# Shaping a minibinder against acyl-CoA thioesterase

Target, acyl-CoA thioesterase: MMKKSMKESQICIGNLMEPQQANVSGNVHGGEIMKLMDNTAGIVAHRHARSNTVTARVDGLEFIKPIHIGNLVTFEGRLTYVGRSSMEVLVKVYVEDLEIENSKKLALTGYFTMVALDEKGGPKEVPQLLPETPEEERLFSEGKKRYLSRKKN

Starting minibinder: SDEILRLARRFEERIRANADDKEIVKRILDEIMREQDRAIDEGASAAELRALIQAQLLAYRVLFQ

The site centers on a target strand running from V54 to D59, with L61, F63, V115, L117, R150 and K151 nearby. The binder meets it with its second and third helices. All structures and outcomes here are computed predictions, and none comes from an assay. Each round is compared with the template, the best design so far.

## Round 1

What does M33W do?

Prediction: Binding is weaker. In the binder's second helix, M33 lies against target R57 and hydrogen-bonds to it through the backbone. Tryptophan keeps the contact but loses the bond, perhaps because its bulky ring displaces the arginine.

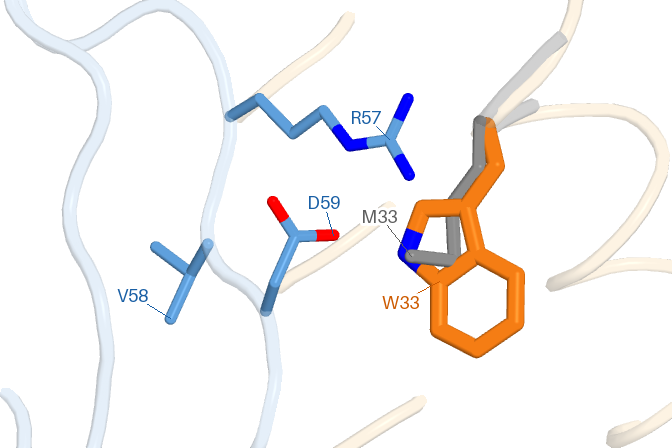
M33W near target R57, V58 and D59, with the old side chain gray, the new one orange and target residues blue. Each close-up shows one of several predicted models, with close polar atoms joined by dashes; the text goes by what most predictions agree on, which may be fewer bonds.

## Round 2

How does Y60A fare?

Prediction: It ranks far worse. Y60, in the binder's third helix, rests on target V58 and L61 and hydrogen-bonds to the V58 backbone. Alanine only grazes L61. Losing both ring and hydroxyl apparently outweighs a new salt bridge between binder D37 and target R150.

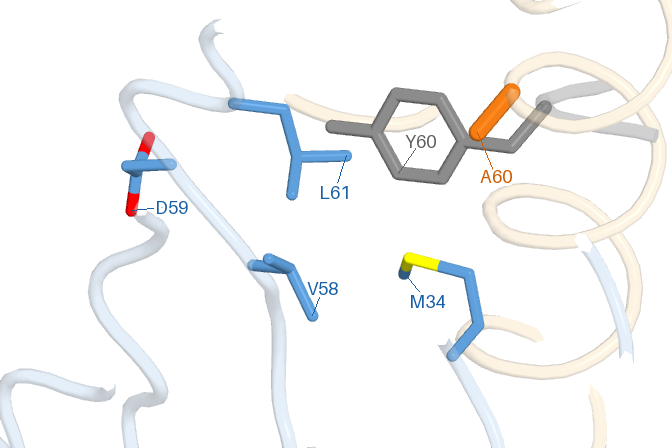
Y60A with target M34, V58, D59 and L61.

## Round 3

What follows from I40W + R50I + I53F + Q56F?

Prediction: The effect is strongly negative. W40 leaves target A56 for S86, T113 and Y147, while F56 cannot make glutamine's hydrogen bond to target V58. The binder shifts, and its Y60 loses hold of V58 too. The added rings may crowd the strand, though no mutation can be blamed individually.

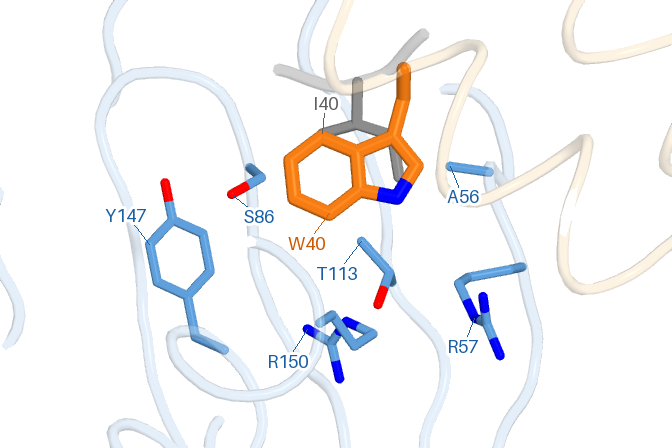
I40W among target A56, R57, S86, T113, Y147 and R150.

## Round 4

What is the effect of Q56N?

Prediction: Binding is stronger, and this variant becomes the template. Asparagine, one carbon shorter, still hydrogen-bonds to the backbone of target V58. Binder D37 gains a salt bridge with target R150, although binder M33 and Y60 lose their bonds to target R57 and V58. The shorter amide may let the helices settle more favorably.

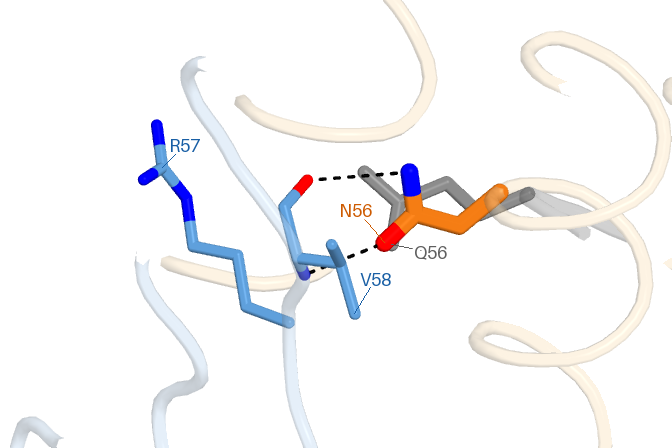
Q56N beside target R57 and V58.

## Round 5

Does F64M matter?

Prediction: The effect is neutral, so the template stands. Near the binder's C-terminus, phenylalanine touches target L61 and F63. Flexible methionine keeps F63 and trades L61 for G30 and M34, seemingly an even exchange.

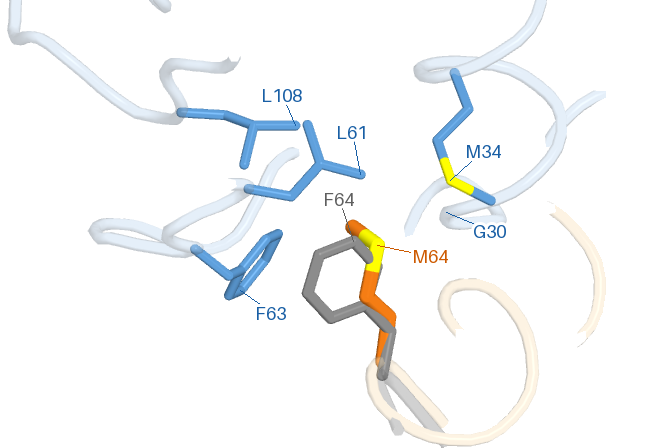
F64M with target G30, M34, L61 and F63.

## Round 6

What happens with D37N + L49E + R50D + Y60L?

Prediction: The variant ranks far worse, with no reliable bound arrangement to inspect. D37N removes the charge that pairs with target R57 and R150, and Y60L removes a hydrogen-bonding ring. L49E and R50D put acids where the binder meets nonpolar target V54. Any of these could contribute.

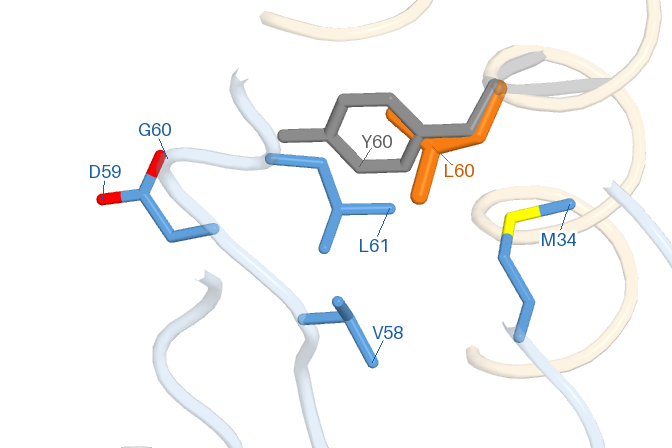
Y60L, overlaid on the template's pose, with target M34, V58, D59, G60 and L61.

## Round 7

What about S45N?

Prediction: It is tolerated without a gain, and is not kept. Serine and asparagine in this binder loop both just brush target G121. Binder A46 gains a backbone hydrogen bond to G121, while binder I53 loses contact with target V58.

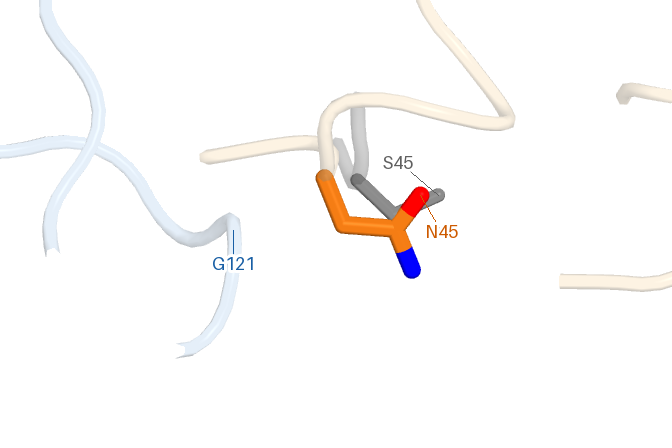
S45N next to target G121.

## Round 8

How does M33L + S45N + I53S + F64M compare?

Prediction: The effect is positive, and all four mutations enter the template. L33 keeps methionine's contacts with target R57 and D59. S53 gives up isoleucine's contacts with target R57 and V58 but hydrogen-bonds to the T55 backbone. Binder Y60 also gains a bond to target D59. Since S45N and F64M are each neutral alone, the benefit may come from M33L, I53S or the combination.

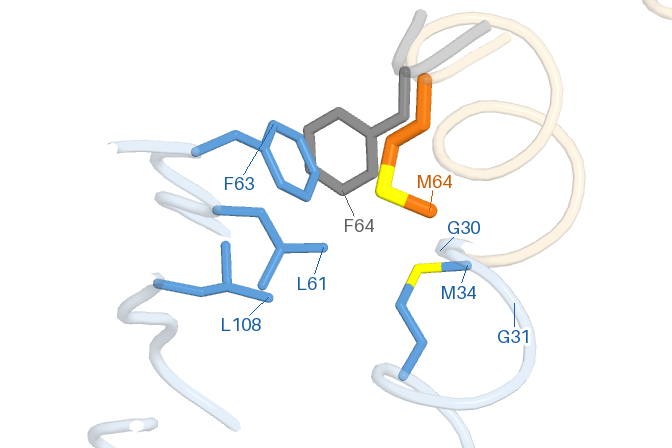
F64M among target G30, G31, M34, L61 and F63.

## Round 9

Where does L33D + R38K + I40F + R50D rank?

Prediction: Far worse than the template. D33 forms a salt bridge with target R57 but sits close to the like charge of target D59. F40 moves from target A56 and R57 to S86 and V115, and binder D37 loses its bridge to target R150. These changes probably matter more than position 38, which stays clear of the target.

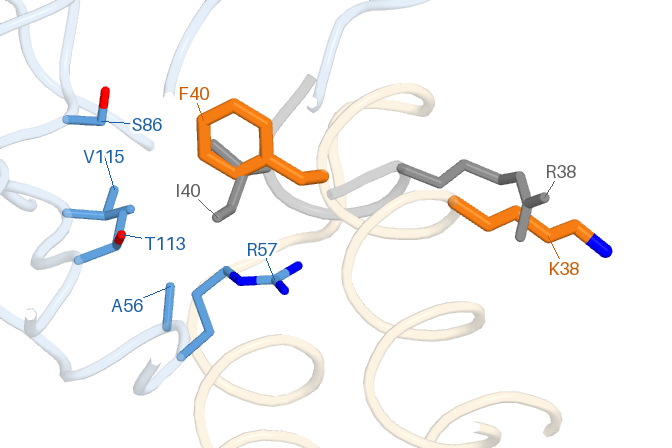
I40F and R38K, shown with target A56, R57, S86, T113 and V115.

## Round 10

What does L49Y change?

Prediction: Binding is about the same, and leucine stays. Tyrosine covers the same nonpolar patch of target V54, A56 and V115. The ring apparently fits, though neighboring binder A46 loses its contact with target L117 and its bond to G121.

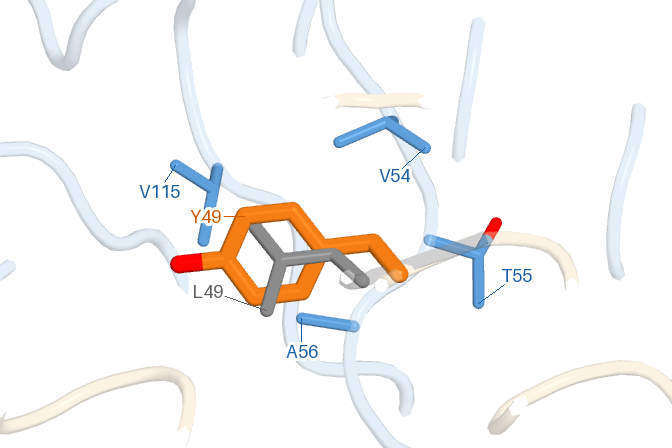
L49Y with target V54, T55, A56 and V115.

## Round 11

How does M64L perform?

Prediction: The ranking hardly moves, so methionine remains. Leucine retains target F63 but lets go of G30 and M34. Phenylalanine, methionine and leucine all reach F63, which suggests that the exact hydrophobic shape matters little here.

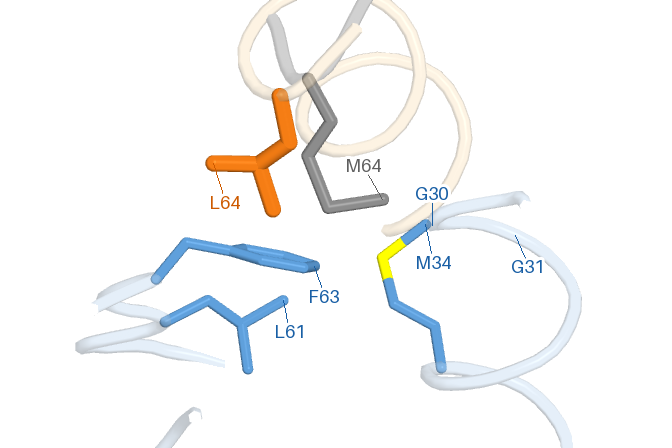
M64L near target G30, G31, M34, L61 and F63.

## Round 12

Does R50M make a difference?

Prediction: The effect is neutral, and the template is unchanged. Both side chains lie against target V54. Arginine probably contributes through its hydrocarbon stem, which methionine can replace.

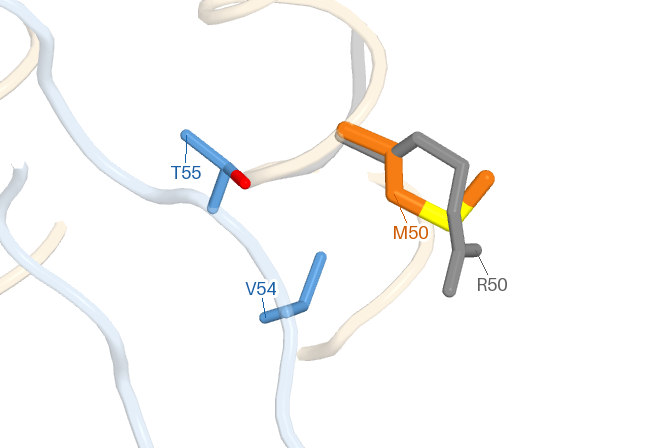
R50M beside target V54 and T55.

## Round 13

What comes of I40H?

Prediction: The mutation is damaging. Isoleucine nestles against target A56 and R57, whereas histidine only skims S85, S86 and V115. A flat, polar ring seems a poor substitute for a branched aliphatic group. The rings tried in rounds 3 and 9 also leave A56.

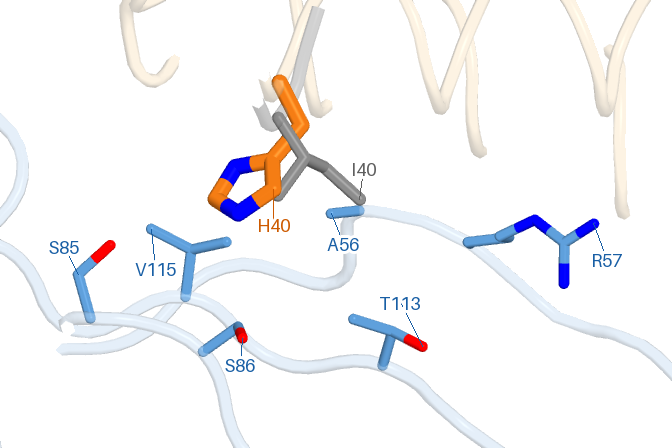
I40H with target A56, R57, S85, S86 and V115.

## Round 14

How does L33M + Q36R + A44L + L49E fare?

Prediction: Binding is much weaker, and the binder cannot be placed with confidence. Q36R replaces an amide bonded to the target A56 backbone with a positive charge near target R57. L49E, as in round 6, brings an acid to a nonpolar patch. Both are plausible causes, but neither is tested alone.

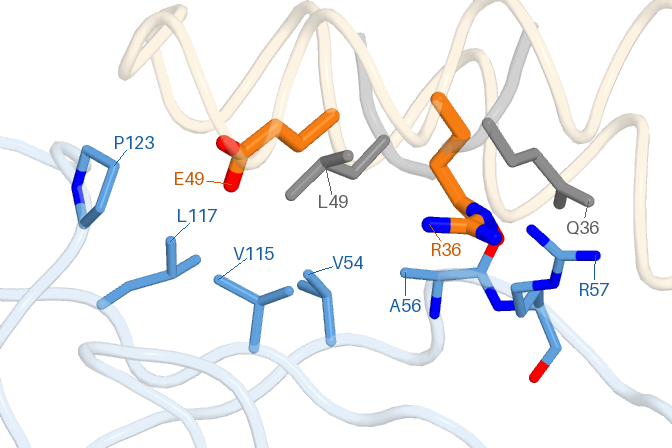
L49E and Q36R, shown with target V54, A56, R57, V115, L117 and P123.

## Round 15

What results from L33M + N45L + N56I + R61T?

Prediction: The effect is strongly negative. I56 cannot make asparagine's hydrogen bond to target V58, and the shorter T61 keeps target G31 but loses M34. The binder slips, with its Q36 switching from the target A56 backbone to T55. Losing the amide at 56 may promote this shift, though the mutations cannot be separated.

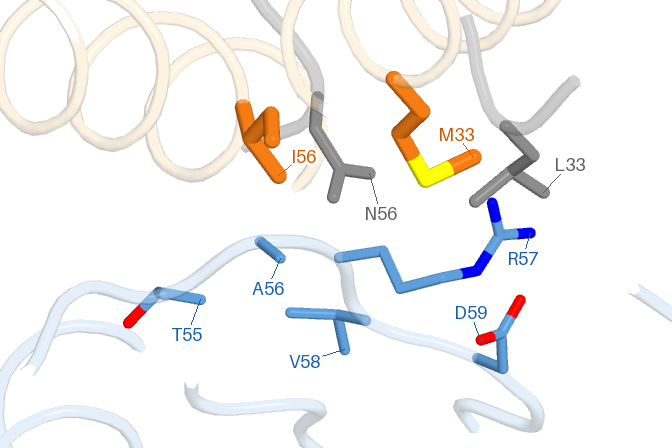
L33M and N56I along target T55, A56, R57, V58 and D59.

## Round 16

What does Q36E + D37E + A46D + N56E do?

Prediction: It ranks worse. E36 loses the hydrogen bond to the target A56 backbone, and E37, though still acidic, loses the salt bridges to target R57 and R150. D46 and E56 preserve their positions' hydrogen bonds. Placement seems to count for more than added negative charge, even near basic target residues.

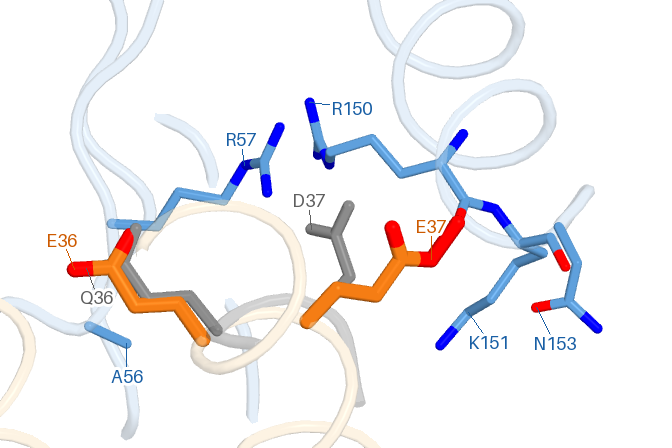
D37E and Q36E with target A56, R57, R150, K151 and N153.

## The resulting design

The best design is the round 8 template, carrying M33L + S45N + I53S + Q56N + F64M. It ranks far better than the start, and its interface is predicted with confidence.

Final sequence: SDEILRLARRFEERIRANADDKEIVKRILDEILREQDRAIDEGANAAELRALSQANLLAYRVLMQ

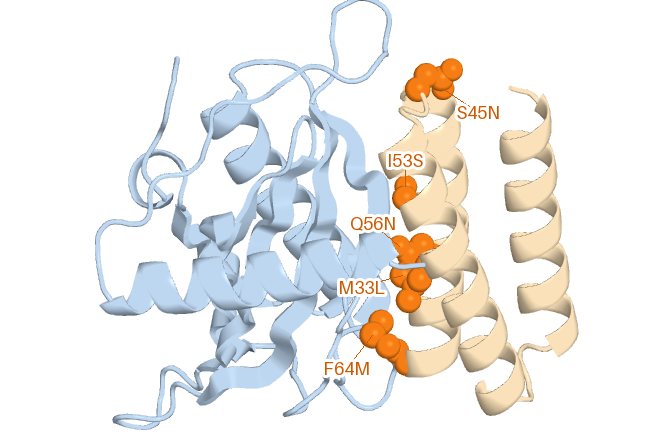
The final complex, with the target pale blue, the binder pale orange and side chains that differ from the start as orange spheres.

## What does this target want from a binder?

The predictions favor polar side chains that hydrogen-bond to the target strand's backbone: binder Q36 to A56, S53 to T55 and N56 to V58. Of these, only the preference for asparagine over glutamine at 56 is shown in isolation. At the edge of the site, binder D37 pairs with target R57 and R150, and binder D41 with target K151.

Around these bonds, the models favor tyrosine at binder position 60, isoleucine at 40 and a slim hydrophobic residue at 33. Position 49 accepts leucine or tyrosine, 50 a long arginine or methionine, and 64 several hydrophobic shapes. Loop position 45 takes serine or asparagine.

The clearest mutations to avoid are M33W, I40H and Y60A, each predicted to weaken binding alone. Combined mutations also caution, less firmly, against acids at binder positions 33, 49 and 50, large rings at 40 and 53, nonpolar residues at 56, and replacing Q36 or D37.